# Mutating a nanobody against an ATP-dependent DNA helicase

The surface our binder covers is a patch of helices and loops, drawn from distant stretches of one protein chain. That protein, our target, is an ATP-dependent DNA helicase from Protostomia, possibly just one domain of it. The binder is a nanobody. Nothing here has been tested at the bench: the structures and all effects on binding are computed predictions.

The target sequence: MSVECRKSKKYYIDGVFDLCLKDEFAAFLLYEVLPGYYTFNKQNRSFQRRRRGTPVEGHPGIFHEHTLGRIYTIHPNNRECYHLRMLLNFVKGPTSFKTLKSMNGILYPTYQAACLALGLLEGDNHWSDTLIDARIK

The starting nanobody: QVQLVESGGALVQPGGSLRLSCAASGFTVSSYTMRWYRQAPGKEREWVAGMNGGSSITSYEDSVKGRFTISRDDARNTVYLQMNSLKPEDTAVYYCNVSLSGSYWGQGTQVTVSS

Here is the predicted structure of the unmutated complex.
């Protein structure tokens, strides 16, 4: 990550990367749905599978709860952090910041370039030059 | 067709070493997260080690850190698990895993650590 982005919760995103390295089920999940299947333990900075809730069909040992915890993410305080946040909400099973901007074996130089390659910016620049140049809200 | 074939499992004495191999076909190992799991008799399958695609970031279960090393050979499309300082509690069937369109597993290879 060439640009430092403020995180809403320390170690949370790193914990997601570790989870996706170890848990084969997490590889199929979007970042935002992980709290329905996993809980984050701040003491050991890791995720654990939920032990109660609705069993997931075909996946022994996986439970789902309707009540999702808070989703901790990246503050979109500049152009690159905005696009990093967008990638976090789109890419399944992320294992590092570098893999978030890697598509089909191609490592993009910026998160914006990766978003463009995925078609996330086509016809609508969510971080328009007007918003970036005029004000950040 | 996605296929994972593990090999290298054997009977070894405590303190010994083994190198497991996972030969992959139908996908490129360097592009995906590759994982090793193990399952001891009467126990649930547990994660042992993982390596992500591209950047070769690795992670290990606490009980194997410093003893086991995951690696890969991109030219042979093969993932390895080097196991050193083996203990009886490492006795298990070891499985290779990848998540693509679904979760794919090899047949497993038996590692037995016994005096």
């Amino acid at each position: 990550m060439s640009v430092e982005c403020r995180k809403s919760k320390k170690y949370y995103i790193d914990g997601v990367f570790d989870l996706c390295l170890k848990d084969e089920f997490a590889a199929f999940l979007l970042y935002e749905v992980l709290p329905g299947y996993y809980t984050f333990n701040k003491q050991n900075r890791s995720f654990q599978r939920r032990r109660r809730g609705t069993p997931v069909e075909g996946h022994p040992g996986i439970f789902h709860e309707h009540t999702l915890g808070r989703i901790y993410t990246i503050h979109p305080n500049n152009r690159e952090c905005y696009h990093l946040r967008m990638l976090l909400n789109f890419v399944k099973g992320p294992t590092s910041f570098k893999t978030l901007k890697s598509m089909n074996g191609i490592l993009y130089p910026t998160y914006q370039a990766a978003c463009l390659a995925l078609g996330l910016l086509e016809g609508d620049n969510h971080w328009s030059d007007t918003l970036i140049d005029a004000r950040i809200k | 067709q996605v296929q994972l074939v593990e090999s290298g499992g054997a009977l070894v004495q405590p303190g010994g070493s083994l190198r497991l191999s996972c030969a992959a076909s139908g996908f490129t190992v360097s592009s995906y997260t590759m994982r090793w799991y193990r399952q001891a008799p009467g126990k649930e399958r547990e994660w042992v080690a993982g390596m992500n695609g591209g950047s070769s970031i690795t992670s290990y279960e606490d009980s194997v850190k410093g003893r086991f090393t995951i690696s890969r050979d991109d030219a042979r499309n093969t993932v390895y698990l080097q196991m050193n300082s083996l203990k009886p509690e490492d006795t298990a069937v070891y499985y290779c895993n990848v998540s693509l369109s679904g979760s794919y597993w090899g047949q497993g290879t038996q590692v037995t650590v016994s005096s």

We number each chain sequentially, without an antibody numbering scheme. At the start, the binder's T33, N52 and S59 gather around target L21, and its R35 and Y37 hydrogen-bond to the nearby target backbone. Binder W47 rests on target K22 and binder W105 on target E24, while CDR3 meets target E24 and F28.

Every mutation is in the binder. Each design is built on, and compared with, the best one so far, which we call the reference.

## S31->T, Y32->R, N52->Y and G54->N

We begin with S31->T and Y32->R in CDR1, together with N52->Y and G54->N in CDR2. The predicted effect is strongly negative, and the binder has no reliable placement on the target.

Of these positions, only N52 has steady contacts in the reference: it lies against target L21 and T95 and hydrogen-bonds to T95. That makes the bulky tyrosine a suspect, although this design cannot separate the mutations.

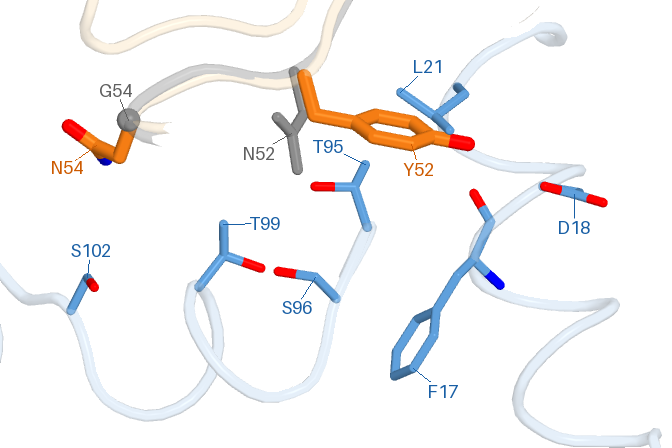
N52->Y and G54->N are laid onto the earlier pose near target L21, T95 and T99, with old side chains gray, new ones orange and target residues blue. Dashes in these pictures mark polar contacts in a single prediction; the text follows the consensus of the predictions, so the two can differ.

## N52->H

Now take N52->H alone, in CDR2. Its predicted effect is also strongly negative, with no dependable pose.

Histidine can form hydrogen bonds, as asparagine does, but its ring is larger and presents its polar atoms differently. We can infer that the space between target L21 and T95 suits the size and geometry of a small amide.

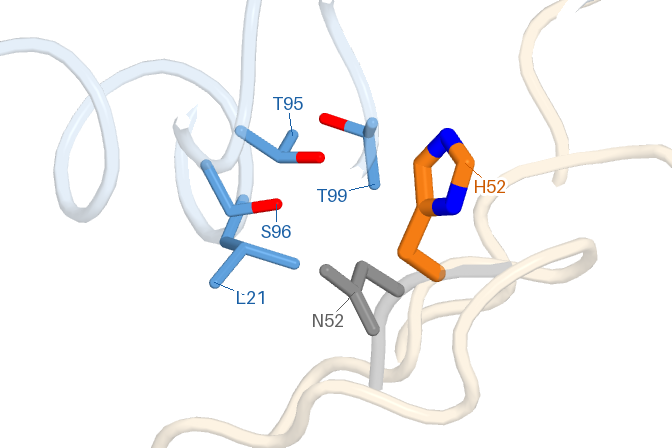
N52->H is shown with target L21, T95, S96 and T99.

## G50->R

For G50->R, also in CDR2, the predicted effect is sharply negative.

The glycine only grazes target L21, and with arginine the complex cannot be modelled with confidence. A light contact need not mean spare room: a long, charged side chain here may crowd the surfaces apart.

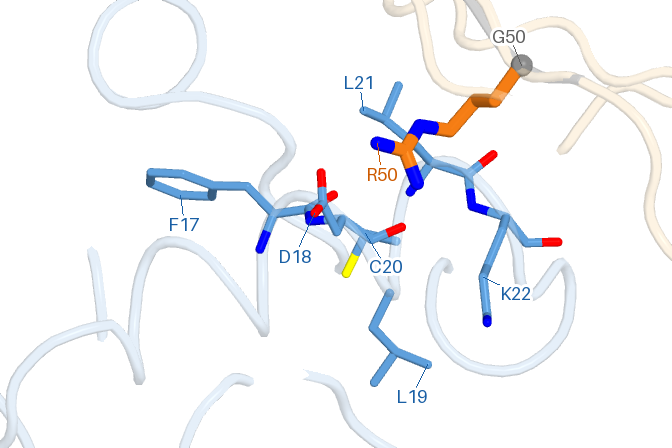
G50->R is laid onto the earlier pose beside target residues F17 through K22.

## N52->Y

Here is N52->Y by itself, and the predicted effect is strongly negative.

Where asparagine nestles against target L21 and bonds to T95, tyrosine leaves no trustworthy pose. This mutation is therefore enough to account for our first result, though it does not clear the others made with it. Both rings tried here point to a snug site.

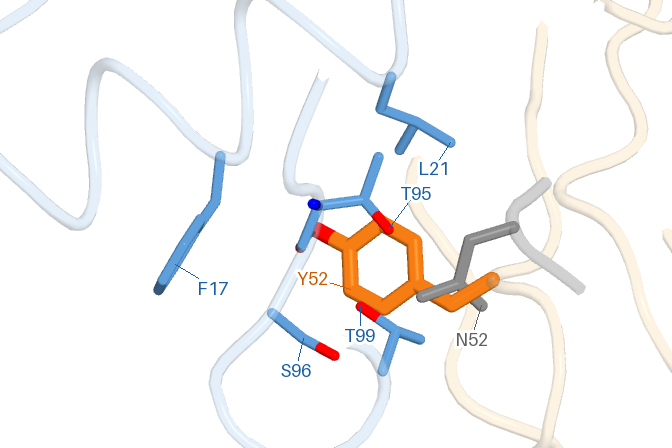
N52->Y is shown with target F17, L21, T95, S96 and T99.

## N97->S

N97->S, at the base of CDR3, has a large negative predicted effect.

The asparagine merely brushes target E24, yet with serine the binder finds no convincing position. So faint a contact does not explain the loss. Perhaps N97 supports the loop or its neighbouring side chains.

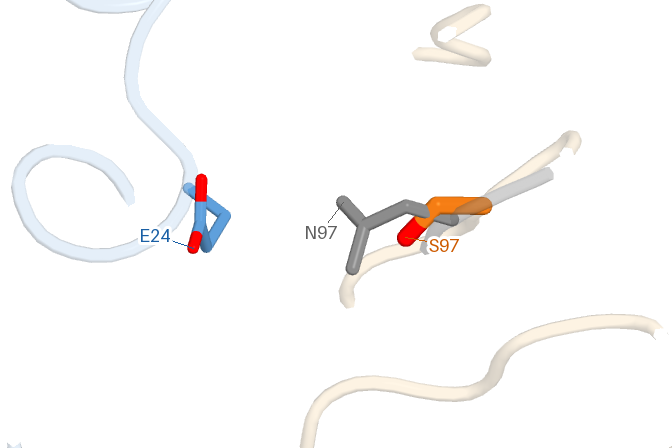
N97->S is shown beside target E24.

## Y32->H

With Y32->H in CDR1, the predicted effect is positive, and this design becomes the reference.

Neither the tyrosine nor the histidine keeps a steady contact with the target, so the interface offers no direct explanation. The smaller ring might influence how CDR1 sits, but that is conjecture.

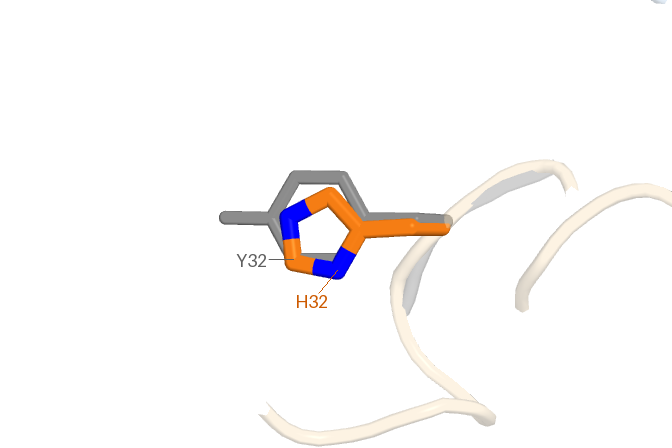
Y32->H is shown with no target residue close enough to be drawn.

## R35->K, G50->W, N52->W and G102->V

This design combines R35->K in CDR1, G50->W and N52->W in CDR2, and G102->V in CDR3. Together their predicted effect is strongly negative, and no reliable pose emerges.

In the reference, R35 hydrogen-bonds to the backbone of target C20 and L21. Lysine keeps the charge but lacks arginine's broad, flat array of donors. The tryptophans add bulk near target L21, at positions where larger residues have already fared badly, while G102 only skims target F28. We cannot divide the blame.

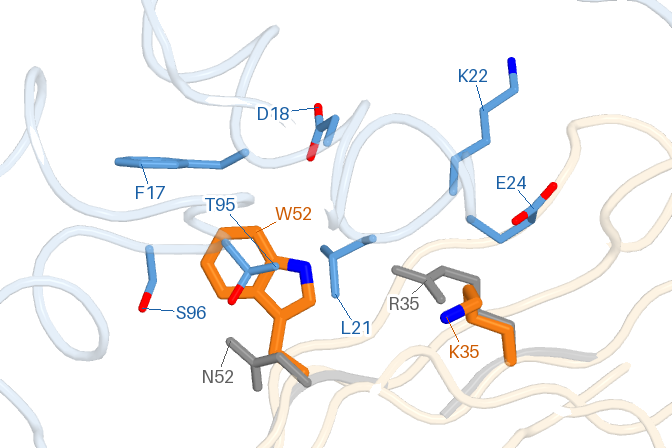
N52->W and R35->K are laid onto the earlier pose near target L21, K22, E24 and T95.

## R35->H, S55->I, I57->V and S99->D

Next come R35->H in CDR1, S55->I and I57->V in CDR2, and S99->D in CDR3. Their predicted effect is heavily negative, leaving the binder's placement uncertain.

Histidine probably cannot reach the target backbone as R35 does. S99 hydrogen-bonds to the backbone of target E24 and lies against F28, so aspartate would bring a negative charge close to an acidic residue. S55 and I57 make only light contacts, around target S96. Any of these mutations may contribute.

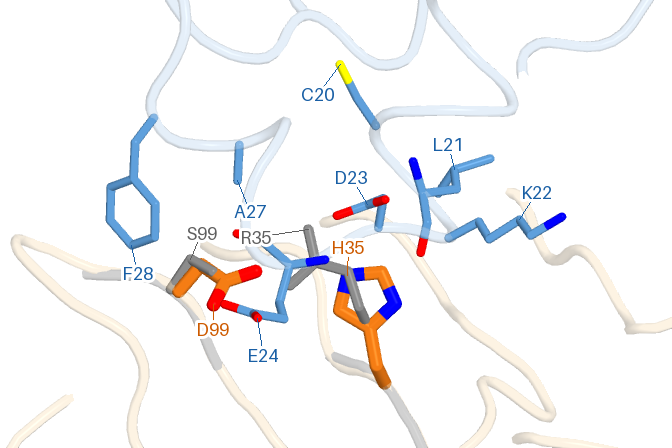
R35->H and S99->D are laid onto the earlier pose near target C20, L21, E24 and F28.

## S103->P

The predicted effect of S103->P, in CDR3, is negative.

Serine hydrogen-bonds to target E24 and rests against F28. Proline keeps the F28 contact but has no donor for E24. Binder Y37 picks up a hydrogen bond to that glutamate, apparently without making up the difference. Proline's restricted backbone may add to the cost.

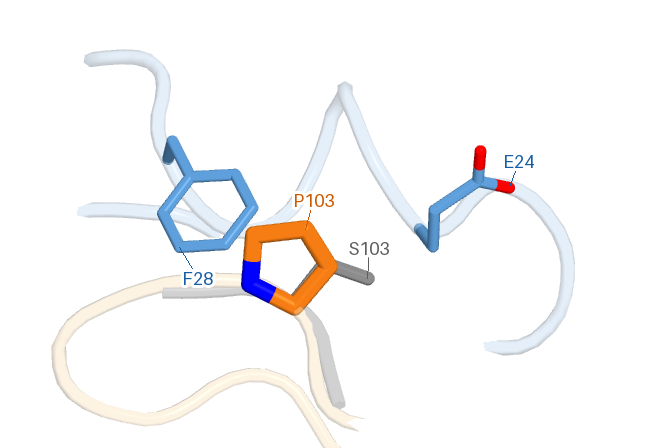
S103->P is shown with target E24 and F28.

## T33->W, R35->M, N97->Y and S101->V

We now pair T33->W and R35->M in CDR1 with N97->Y and S101->V in CDR3. The result is a strongly negative predicted effect, with no credible pose.

T33 sits against target L21, where tryptophan may be too large, and methionine cannot supply R35's hydrogen bonds to the target backbone. N97, already sensitive to replacement, lightly touches target E24, and S101 lightly touches F28. No single cause is isolated.

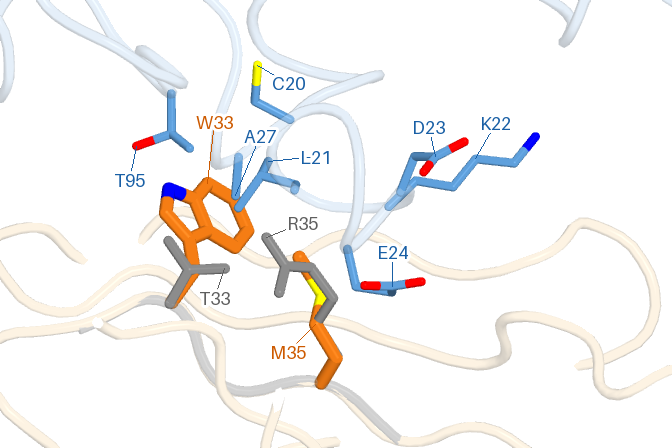
T33->W and R35->M are laid onto the earlier pose near target C20, L21, K22 and E24.

## S55->E

S55->E, in CDR2, has a positive predicted effect, and we carry it forward alongside H32.

Serine hardly reaches target S96, K98 and T99. Glutamate hydrogen-bonds to S96 and lies along K98, so its extra length seems to turn a loose approach into a useful contact. Its negative charge should also suit the lysine, although no salt bridge appears in this model.

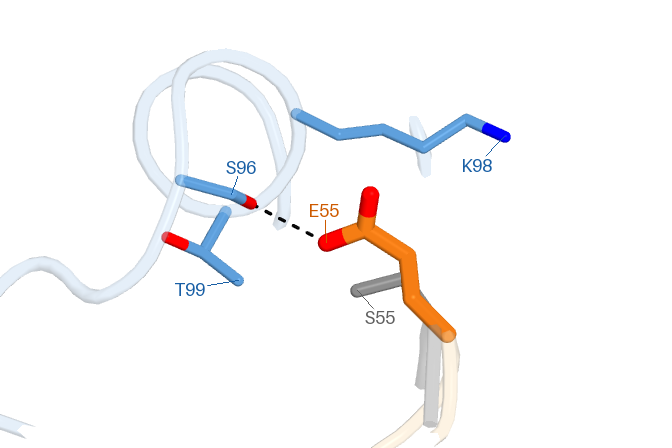
S55->E is shown with target S96, K98 and T99.

## S31->D, G54->V, S101->D and G102->I

Consider S31->D in CDR1, G54->V in CDR2, and S101->D and G102->I in CDR3. The combined predicted effect is positive, and all of them enter the reference.

G54 has no steady target contact, whereas valine settles against target T99, whose methyl group is a reasonable nonpolar partner. Position 31 goes from no steady contact to grazing target N104 and G105. Binder positions 101 and 102 only brush target F28, before and after. The valine contact is the most visible change, but the credit belongs to the group.

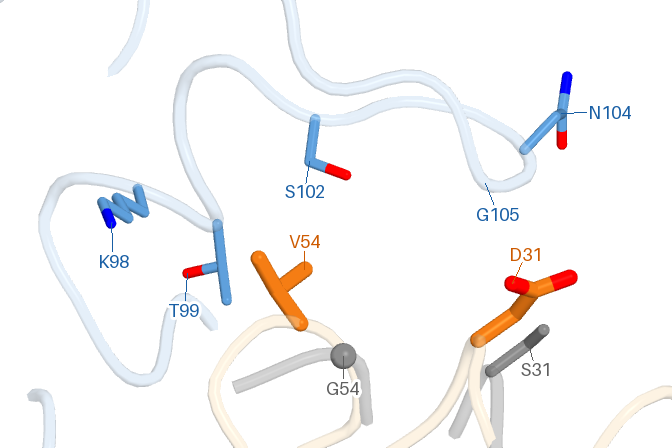
G54->V and S31->D are shown with target K98, T99, S102, N104 and G105.

## I102->V

For I102->V in CDR3, the predicted effect is essentially neutral, and the reference keeps isoleucine.

Both branched side chains make only glancing contact with target F28. Isoleucine's extra carbon therefore seems to do little at this edge of the interface.

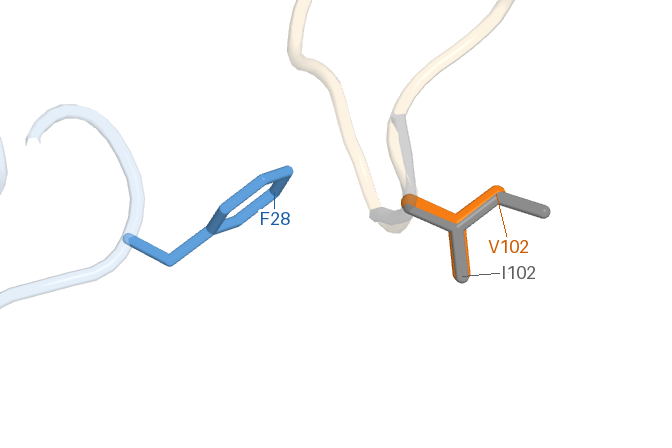
I102->V is shown beside target F28.

## N97->K

Returning to the base of CDR3 with N97->K, we find a strongly negative predicted effect.

Asparagine scarcely touches target E24, while lysine lies against it and forms a salt bridge. Binder V54 also gains contact with target K98. But T33 loses its packing on target L21, R35 its packing on E24, and Y37 its hydrogen bond to the K22 backbone. An attractive charge pair can evidently come at the expense of the surrounding fit. Since the smaller serine also fares badly, asparagine may help hold this region in shape.

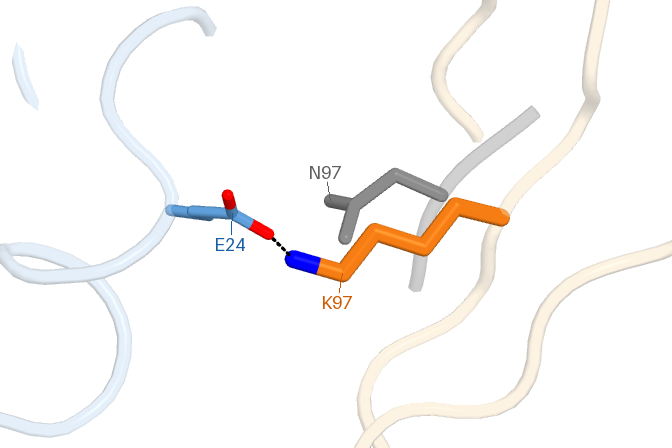
N97->K is shown beside target E24.

## D31->T, I57->E, S59->D and S103->G

This design makes D31->T in CDR1, I57->E and S59->D in CDR2, and S103->G in CDR3. On balance, the predicted effect is negative.

There are new contacts: T31 sits more firmly on target G105, E57 hydrogen-bonds to target S96, and target K98 gains packing from V54 and a salt bridge from E55. However, E55 gives up its own bond to S96, and N52 loses its packing on target T95. Position 59 trades contact with target L21 for a like charge near target D18. Glycine at 103 drops the bond to target E24 and hardly reaches F28. The losses and repulsion plausibly outweigh the gains, though we cannot rank them.

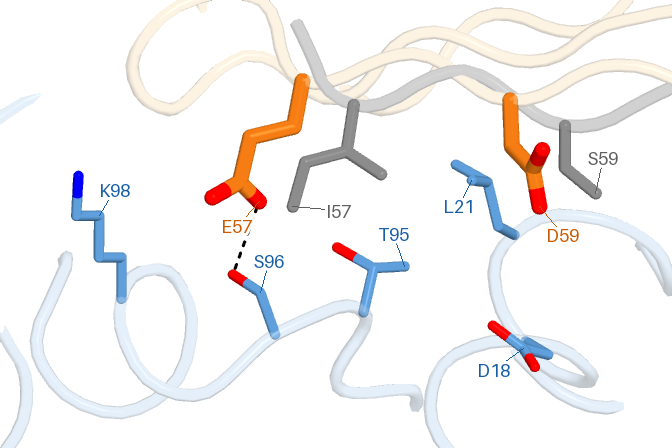
I57->E and S59->D are shown with target D18, L21, T95, S96 and K98.

## S99->Q, D101->T, I102->V and S103->E

Within CDR3, we combine S99->Q, D101->T, I102->V and S103->E. The predicted effect comes out negative.

Glutamine lies against target A27 and F28 but loses S99's hydrogen bond to the E24 backbone. E103 keeps the F28 contact, yet replaces a bond to E24 with a nearby like charge. Positions 101 and 102 still only skim F28. Elsewhere, Y37 gains a hydrogen bond to target E24 and V54 meets K98, while R35 loses its packing on E24. Since I102->V alone is neutral, the poorer match to E24 is a likely, though unisolated, cause.

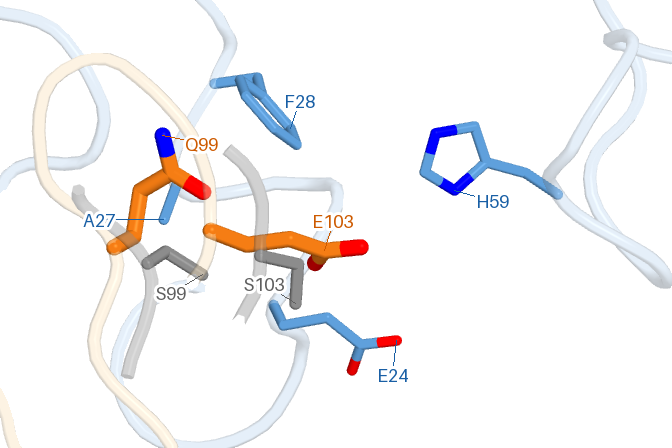
S99->Q and S103->E are shown with target E24, A27, F28 and H59.

## L100->A

L100->A, in CDR3, leaves predicted binding about unchanged, so the reference retains leucine.

Both residues have only marginal contact with target F28. That so much side chain can go with so little consequence suggests the leucine contributes little to the interface.

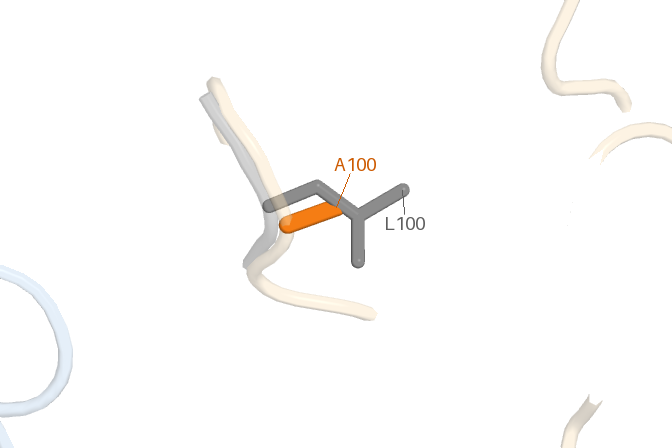
L100->A is shown with no target residue close enough to be drawn.

## What this target asks of a binder

The best design overall carries S31->D, Y32->H, G54->V, S55->E, S101->D and G102->I. Relative to the start, the predicted effect is strongly positive, and the interface is modelled with confidence.

Its sequence: QVQLVESGGALVQPGGSLRLSCAASGFTVSDHTMRWYRQAPGKEREWVAGMNGVESITSYEDSVKGRFTISRDDARNTVYLQMNSLKPEDTAVYYCNVSLDISYWGQGTQVTVSS

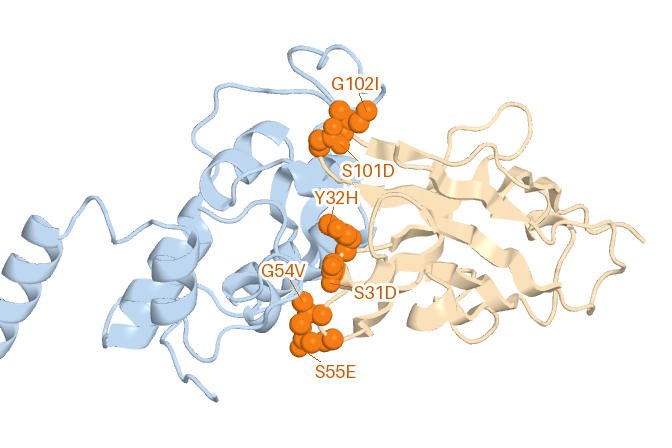
The whole final complex is shown with the target pale blue, the binder pale orange and the side chains that differ from the start as orange spheres.

Around target L21, the predictions favor compact binder residues: T33, G50, S59 and especially N52, which also hydrogen-bonds to target T95. The target backbone from C20 to E24 takes hydrogen bonds from binder R35 and Y37, while W47 and W105 supply aromatic packing against target K22 and E24. Every design replacing R35 fares badly, though always with other mutations present.

At target E24 and F28, the predictions favor small hydrogen-bond donors, as in binder S99 and S103, with asparagine kept at 97. Binder positions 100 and 102 tolerate the modest trimming tried.

The room for predicted gains lies at the rim: glutamate at binder 55 to reach target S96 and K98 and, less certainly, valine at 54 against target T99. Histidine at binder 32 is favored for reasons the contacts do not reveal.

The predictions argue against bulk at binder 50 and 52, acidic side chains facing target D18 or E24, and a new salt bridge that costs the established contacts around it.